Mutating a minibinder against UDP-glucuronosyltransferase

The target was a UDP-glucuronosyltransferase from Boreoeutheria.

Target sequence: EMEEFVQSSGEDGIVVFSLGSVVKNLTEEKANLIASALAQIPQKVLWRYKGKEPATLGPNTRLFDWIPQNDLLGHPKTKAFITHGGTNGIYEAIHHGVPMVGVPLFADQPDNIAHMKAKGEAVEVNMNTMTSADLLGSLRAAINDPS

Starting binder sequence: RPRPTLPEMLNLLYIEYRQDLQYLGSQFIEDAREGDPEEALREYQRDVRDVTEDFLRDVRYQVPYYRRLQ

This is the structural model for those sequences.
């Protein structure tokens, strides 16, 4: 099921996506904005998400209540990790050399993402002001020009 | 940078769980002040349950994951 979806990505690979467990920070409008950007990349996206399915969800994006995040981040097909900046996911992504797109929400997340950005390991986008184009551009940069 | 040990990873998950709960509590108080307190409470209870289930699921995953690393 999940493995079949991962394998269907071919050479384009996958993107792992989680904004943490607090779903109320992600309004329907923002979820639609995000899903629209995700629909425009060739990668398959595994999105840990328990909210209402976005109207703009593309066929390359699949929603899961829960994902085996550490295993996915270590998967050879994984091209990028979109994260709110939880420390546990950051450590795993760094260990596997997976570039990050950070979308910090609260708590220590902004500081975590800022530190990774300073090291060249993440690109940051602002949840409150980002456009779909901003997210898409950041995602393309992380996937196609990792540094 | 070395991967956290299992106890360190579990502690990181617990810290995030506490931060999630603090955020939800703050939102509950604000919602109760601005709107219907009974509705705010029902939403808060649901949100706490959801975050707690995610935390427990993440914790249960880490032990076998770390065993596979050995």
């Amino acid at each position: 099921e999940m493995e079949e979806f991962v394998q269907s990505s071919g050479e384009d690979g996958i993107v792992v996506f989680s904004l943490g467990s607090v779903v109320k920070n992600l309004t329907e409008e923002k979820a639609n904005l995000i899903a629209s950007a995700l629909a425009q990349i060739p990668q398959k996206v595994l999105w840990r998400y328990k909210g209402k399915e976005p109207a703009t969800l593309g066929p390359n994006t699949r929603l899961f209540d829960w994902i085996p995040q550490n295993d996915l981040l270590g998967h050879p097909k994984t091209k990028a990790f979109i994260t709110h900046g939880g420390t546990n996911g950051i450590y795993e992504a760094i260990h596997h050399g997976v570039p990050m797109v950070g979308v910090p929400l609260f708590a220590d997340q902004p500081d975590n993402i800022a530190h990774m950005k300073a090291k060249g390991e993440a690109v940051e986008v602002n949840m409150n002001t980002m456009t779909s184009a901003d997210l898409l551009g950041s995602l393309r940069a992380a996937i196609n020009d990792p540094s | 940078r070395p991967r956290p040990t299992l106890p360190e990873m579990l502690n990181l998950l617990y810290i995030e769980y506490r931060q999630d709960l603090q955020y939800l509590g703050s939102q509950f108080i604000e919602d109760a002040r601005e709107g219907d307190p009974e509705e705010a409470l029902r939403e808060y209870q649901r949100d706490v349950r959801d975050v707690t289930e995610d935390f427990l699921r993440d914790v249960r995953y880490q032990v076998p994951y770390y065993r596979r690393l050995q």

All structures and binding changes here were computed rather than measured, with each variant judged by a score for its predicted interface.

1. The first step, R1P at the binder's N-terminus, was predicted to impair binding severely. R1 had rested against the target's Y91 and hydrogen-bonded to it, whereas proline lay against target I94 and made a backbone hydrogen bond to H95. Binder R3 and Y23 also lost hydrogen bonds, so the cost may have been spread across the interface. The starting design remained the running best.

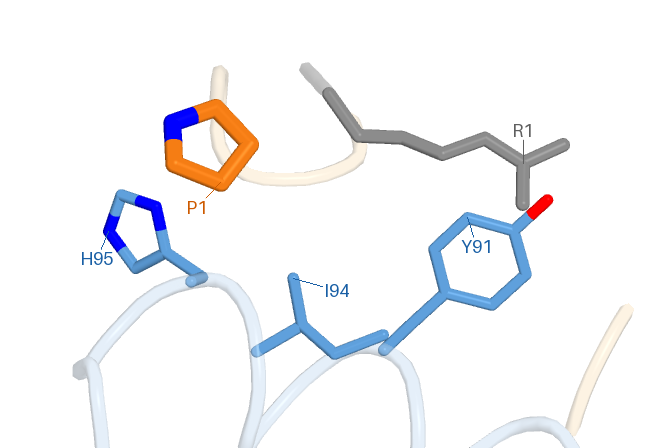
R1P near target Y91, I94 and H95, with the old side chain gray, the new one orange and target residues blue. In every panel, a dashed line is a polar contact in that particular model; a bond that most other predictions lack is treated as absent in the text.

2. L12Y and E16D, both in helix 1, were together predicted to improve binding. Tyrosine kept leucine's contacts with target T87 and Y91 and added N88. The shorter aspartate gave up a hydrogen bond to target H84, settled against G86 and T87, and hydrogen-bonded to the backbone of T87 and N88. Backbone NH groups at the start of a helix are good partners for a carboxylate, which may explain the gain, although neither mutation was tested alone. Both were carried forward.

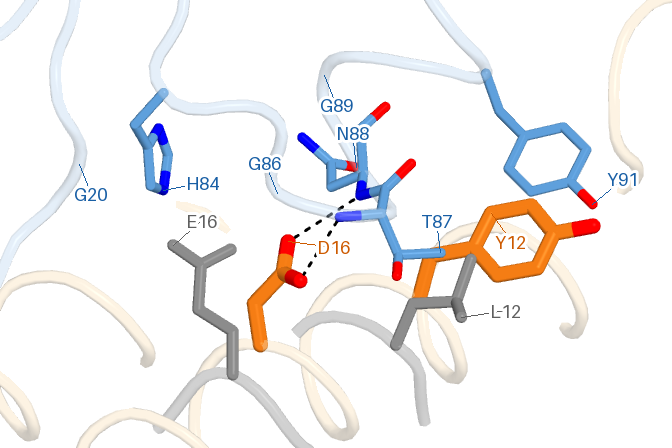
L12Y and E16D beside target H84, G86, T87, N88 and Y91.

3. D50E, in helix 2, was predicted to be neutral. Either acid lay against target K24 and formed a salt bridge with it, the flexible lysine presumably accommodating the extra length. D50 was retained.

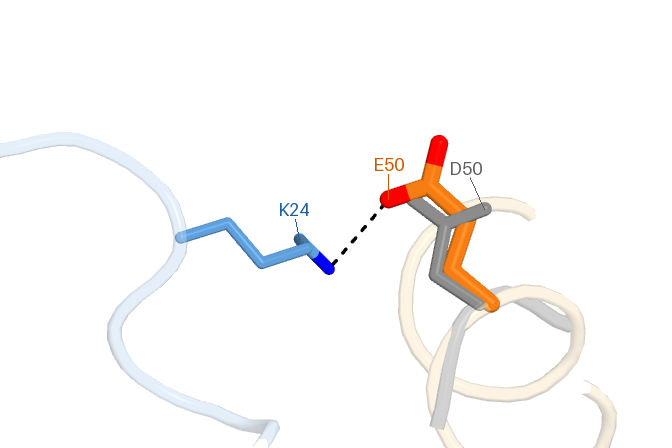
D50E next to target K24.

4. R1L, Y12H, V51Q and D58W together scored about the same as the running best. H12 and Q51 kept their predecessors' partners. In the running best, R1 had moved over to target I94, H95 and E121, and leucine preserved only the I94 contact. W58 traded a salt bridge with target R48 and a hydrogen bond to W66 for packing against W66, Q69 and E92. Gains and losses may have cancelled, and none of the mutations was kept.

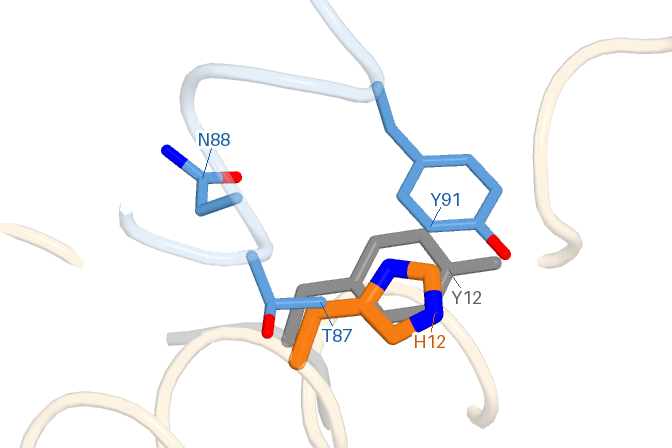
Y12H among target T87, N88 and Y91.

5. P64E was predicted to boost binding. Neither residue made steady contact with the target, so any benefit was probably indirect. Proline lacks the backbone NH that a helix needs, and replacing it may have let helix 2 sit more favorably. Nearby, binder Q62 gained a hydrogen bond to target N88, while binder D50 and R57 lost their salt bridges. This variant became the running best.

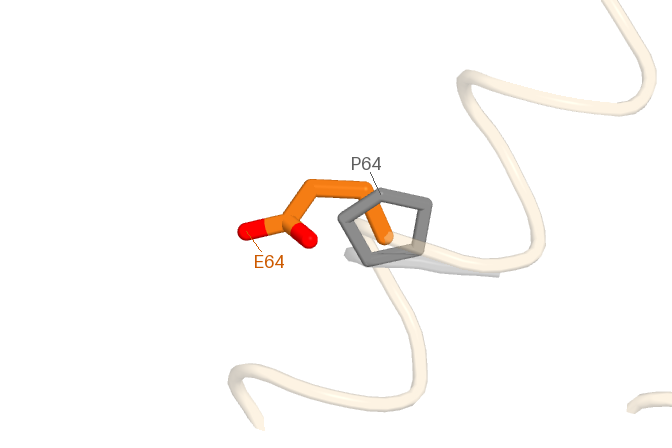
P64E, with no target residue close enough to be drawn.

6. The combination of R1P, Q19G, Y23H and D58N was superior by the score. P1 kept the contacts with target I94 and H95 that arginine was already making. Unlike in step 1, there was no Y91 contact for it to lose, which may be why it was now tolerated. G19 only grazed target F106 and A107, giving up a hydrogen bond to D108. H23 held on to target F106 but left V22 and N25, and N58 kept the hydrogen bond to target W66 without the R48 salt bridge. These mostly reduced contacts did not explain the gain, and no single mutation could be credited. All four were carried forward.

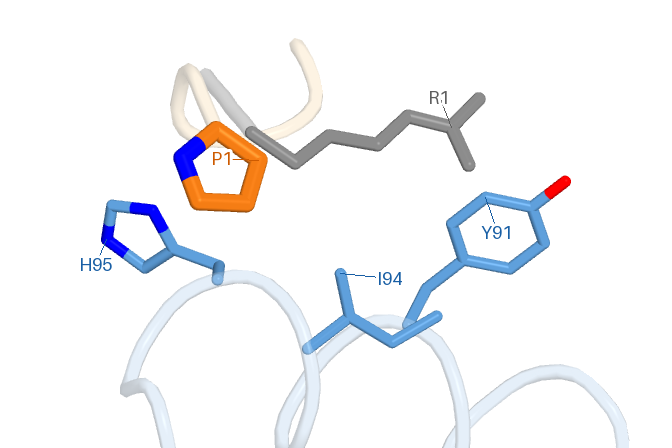
R1P alongside target Y91, I94 and H95.

7. Y12A, D20N, D54E and R57Q together left predicted binding essentially unchanged. Each new residue kept the old one's target partners: T87, N88 and Y91 for A12, V22 for N20, S21 and R48 for E54, and W66 for Q57. Binder P4 and M9 gained contact with target Y91, perhaps compensating for the missing tyrosine ring. The running best stood.

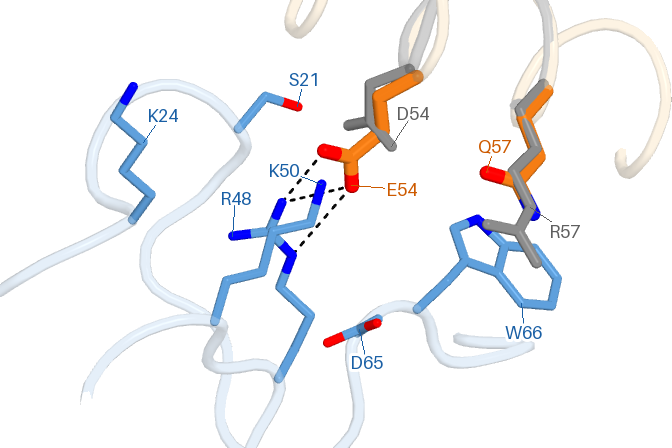
D54E and R57Q near target S21, R48 and W66.

8. With R3L and D20I, the design was predicted to bind worse. Leucine still touched target H95 and added E92, but arginine's hydrogen bonds to H95 were gone. I20 added target F106 to the V22 contact. Binder D16 also slipped from target G86 and the T87 backbone toward H84. The added nonpolar contact apparently did not repay the lost hydrogen bonds, and the pair was discarded.

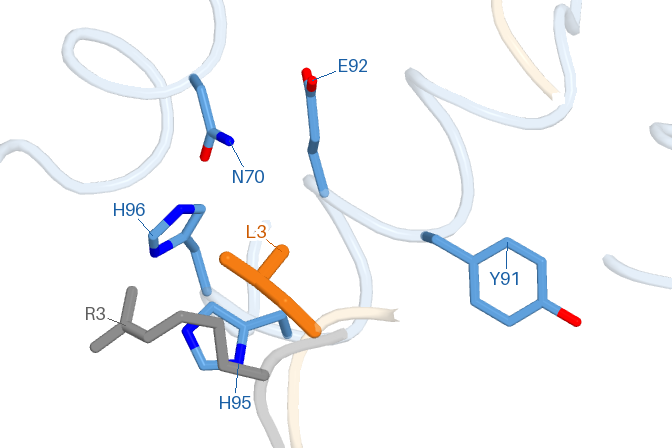
R3L beside target E92, H95 and H96.

9. R3M, D20T, D54L and Q62N were jointly predicted to diminish binding. As in step 8, position 3 lost its hydrogen bonds to target H95, position 20 reached F106, and binder D16 shifted. L54 still lay against target S21 and R48 but could offer neither a side-chain hydrogen bond nor a salt bridge. The shorter N62 lost glutamine's hydrogen bonds to target N70, N88 and E92. Any of these losses could have contributed, and the set was dropped.

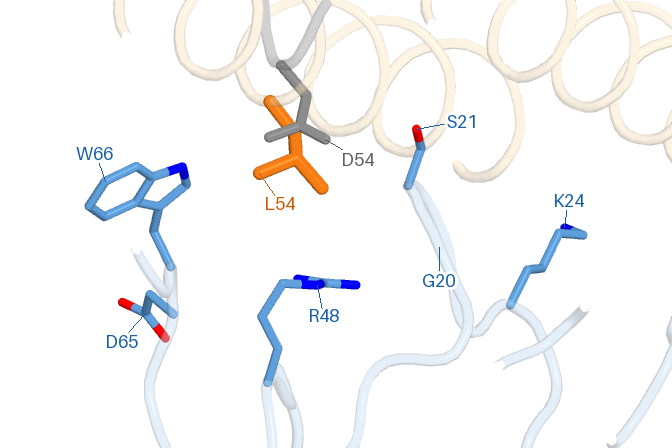
D54L near target S21 and R48.

10. D54E on its own was predicted to be neutral. Glutamate lost the hydrogen bond to target S21 but stayed against that residue and kept the salt bridge with R48. This suggested that the S21 hydrogen bond was dispensable, at least while an acid remained here. D54 stayed.

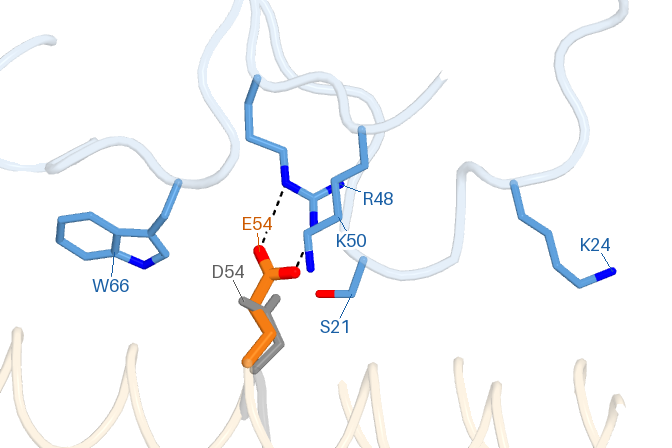
D54E with target S21, R48 and K50.

11. P4E, Y12E, I15L and Y61L together were predicted to be strongly deleterious. The variant could not be placed reliably on the target, so its contacts were unknown. Previously, P4 had touched target H95, Y12 had covered T87, N88 and Y91, and I15 had been peripheral. Y61 had fitted against target W66, P68, N70 and D71, with hydrogen bonds that a leucine side chain cannot make. Its loss was a plausible cause, though not an isolated one. Nothing was kept.

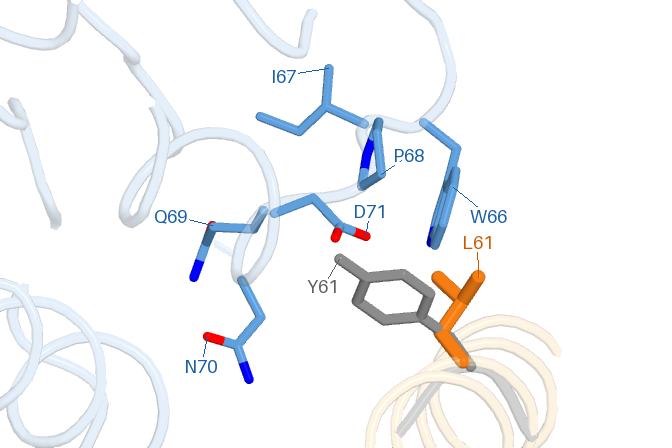
Y61L laid onto the earlier design's pose, near target W66, P68, N70 and D71.

12. E38R with R57H made no appreciable difference to the score. Position 38 had no lasting target contact with either charge, and histidine leaned on target W66 as arginine had. Together with step 7, this suggested that position 57 did not need a positive charge. The running best was unchanged.

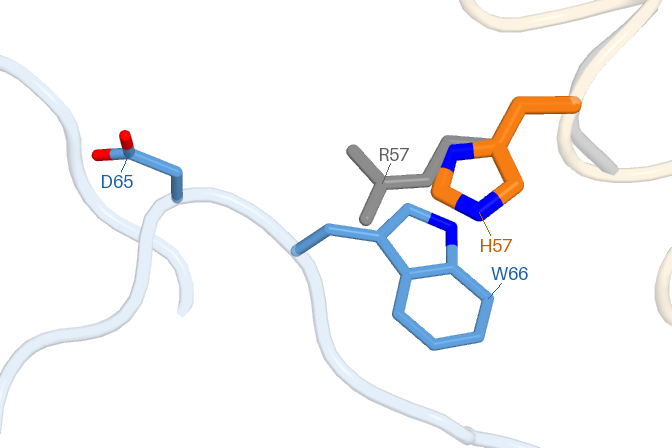
R57H next to target D65 and W66.

13. N11R and G19S were predicted to bind about as well as the running best when introduced together. Neither residue at position 11 engaged the target steadily, and serine, like glycine, only skimmed target F106 and A107, now brushing D108 too. Binder D16 no longer sat close to the like-charged target D108, but no overall benefit followed. Neither mutation was adopted.

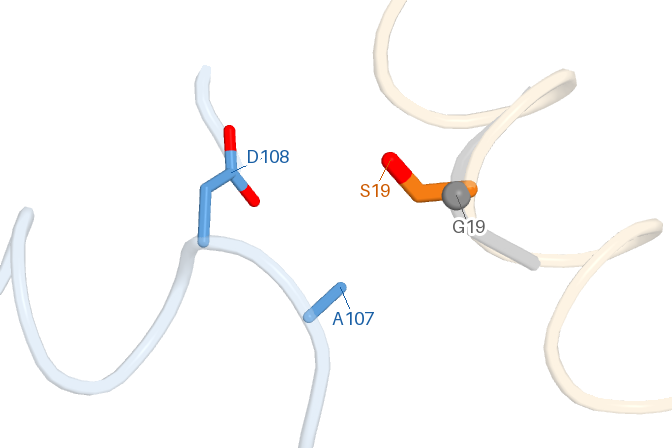
G19S near target A107 and D108.

14. Y61E was predicted to impair binding drastically. Glutamate retained only the contact with target W66, losing the tyrosine's fit against P68, N70 and D71, its hydrogen bonds to their backbone, and its hydrogen bond to D71 itself. A negative charge would also be expected to suit the neighborhood of D71 poorly. Even the distant binder P1 and R3 lost backbone hydrogen bonds to target H95. This single mutation was the clearest evidence that Y61 anchored the modelled interface, and the tyrosine stayed.

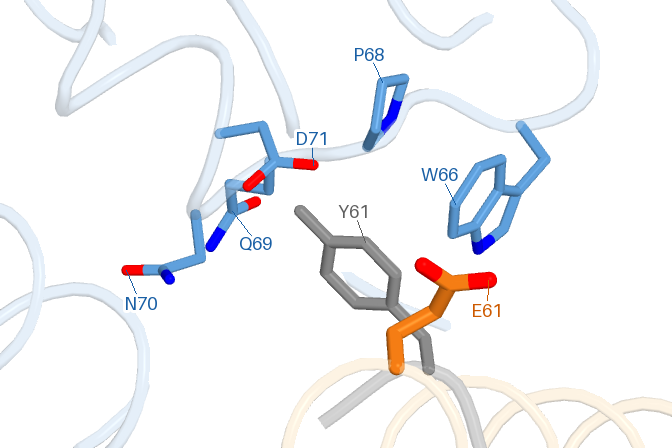
Y61E among target W66, P68, Q69, N70 and D71.

15. The pair P1H and Q22R was predicted to be neutral. Histidine reproduced proline's contact with target I94 and its backbone hydrogen bond to H95, an interaction that needs no particular side chain. Binder position 22 had no steady partner before or after. The running best was retained.

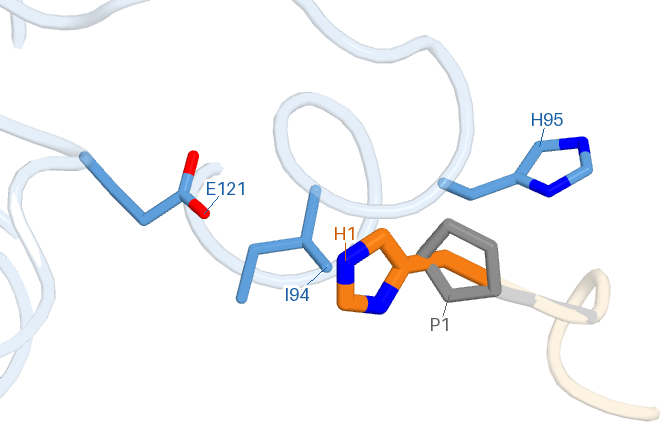
P1H beside target I94, H95 and E121.

16. Y12F, D54F, R57Y and R68A together were far inferior by the score. The binder shifted on the target. F54 left target S21 and R48 for Q69, while Y57 reached P68, N70 and D71, the site that Y61 had used. F12 lost target N88, A68 lost the salt bridge with target D71, and binder P1 and R3 lost their hydrogen bonds to H95. The new aromatics on helix 2 may have favored a poorer placement, and the variant was set aside.

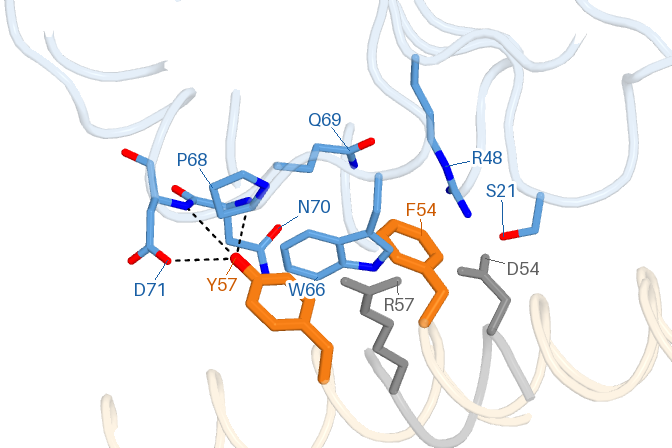
D54F and R57Y with target S21, R48, W66, P68, Q69, N70 and D71.

17. P1R, Y12L, H23Y and Q62Y were together predicted to diminish binding sharply. The first three restored starting residues. R1 only brushed target I94 and H95, L12 remained near T87, N88 and Y91, and Y23 regained V22. Y62 lay against target N70 and hydrogen-bonded to E92, but lost glutamine's bonds to N70 and N88. Binder R3 and P4 also loosened their hold on target H95. The bulky ring at 62 may have fitted this polar site poorly, though its effect could not be separated from the reversions. None was kept.

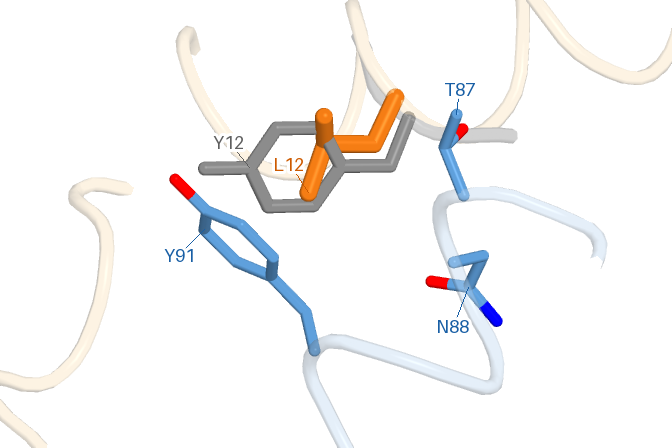
Y12L beside target T87, N88 and Y91.

18. N58W with Y65T was predicted to bind worse. Tryptophan replaced the hydrogen bond to target W66 with packing against W66 and Q69. Threonine scarcely reached target N70, where tyrosine had covered both N70 and D71, and binder Q62 lost its hydrogen bond to N70. Since W58 had been tolerated in the combination of step 4, losing Y65 seemed the likelier cause. The pair was not adopted.

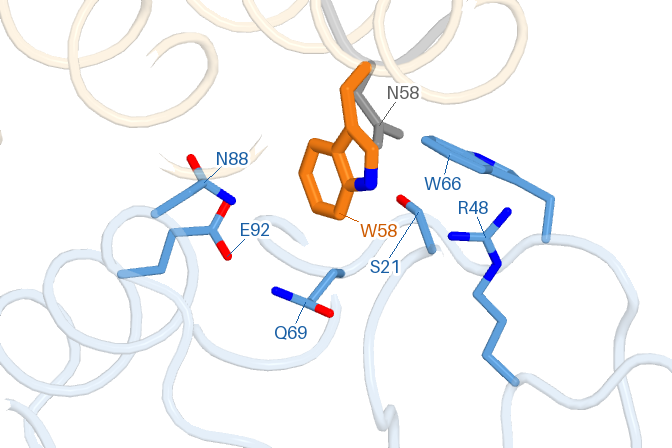
N58W near target R48, W66, Q69 and E92.

The best design overall came from step 6 and carried R1P, L12Y, E16D, Q19G, Y23H, D58N and P64E. It was predicted to bind far better than the start, with a confidently modelled interface.

Final binder sequence: PPRPTLPEMLNYLYIDYRGDLQHLGSQFIEDAREGDPEEALREYQRDVRDVTEDFLRNVRYQVEYYRRLQ

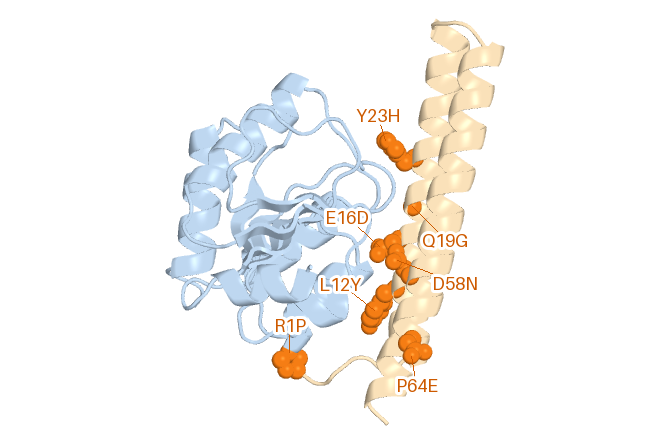
The final complex, with the target pale blue, the binder pale orange and side chains that differ from the start as orange spheres.

For this target, the predictions favored above all a tyrosine at binder position 61, offering both a ring and a hydroxyl to the target stretch from W66 to D71. Around it, they favored Q62 hydrogen-bonding to target N70, N88 and E92, the broad Y65 side chain over N70 and D71, and glutamate rather than proline at 64. They also favored an acid of either length at 54 facing target R48, aspartate at 16 against the target T87 and N88 backbone, and arginine at 3 hydrogen-bonding to target H95. Apart from positions 61 and 64, these preferences rested largely on combined mutations.

Binder position 12 stayed near target T87, N88 and Y91 with tyrosine, histidine or alanine, and positions 11, 22 and 38 appeared free to vary. The predictions argued against replacing Y61, shrinking Y65, crowding positions 54, 57 and 62 with aromatics, or exchanging the polar interactions at 3 and 54 for hydrophobic contact alone.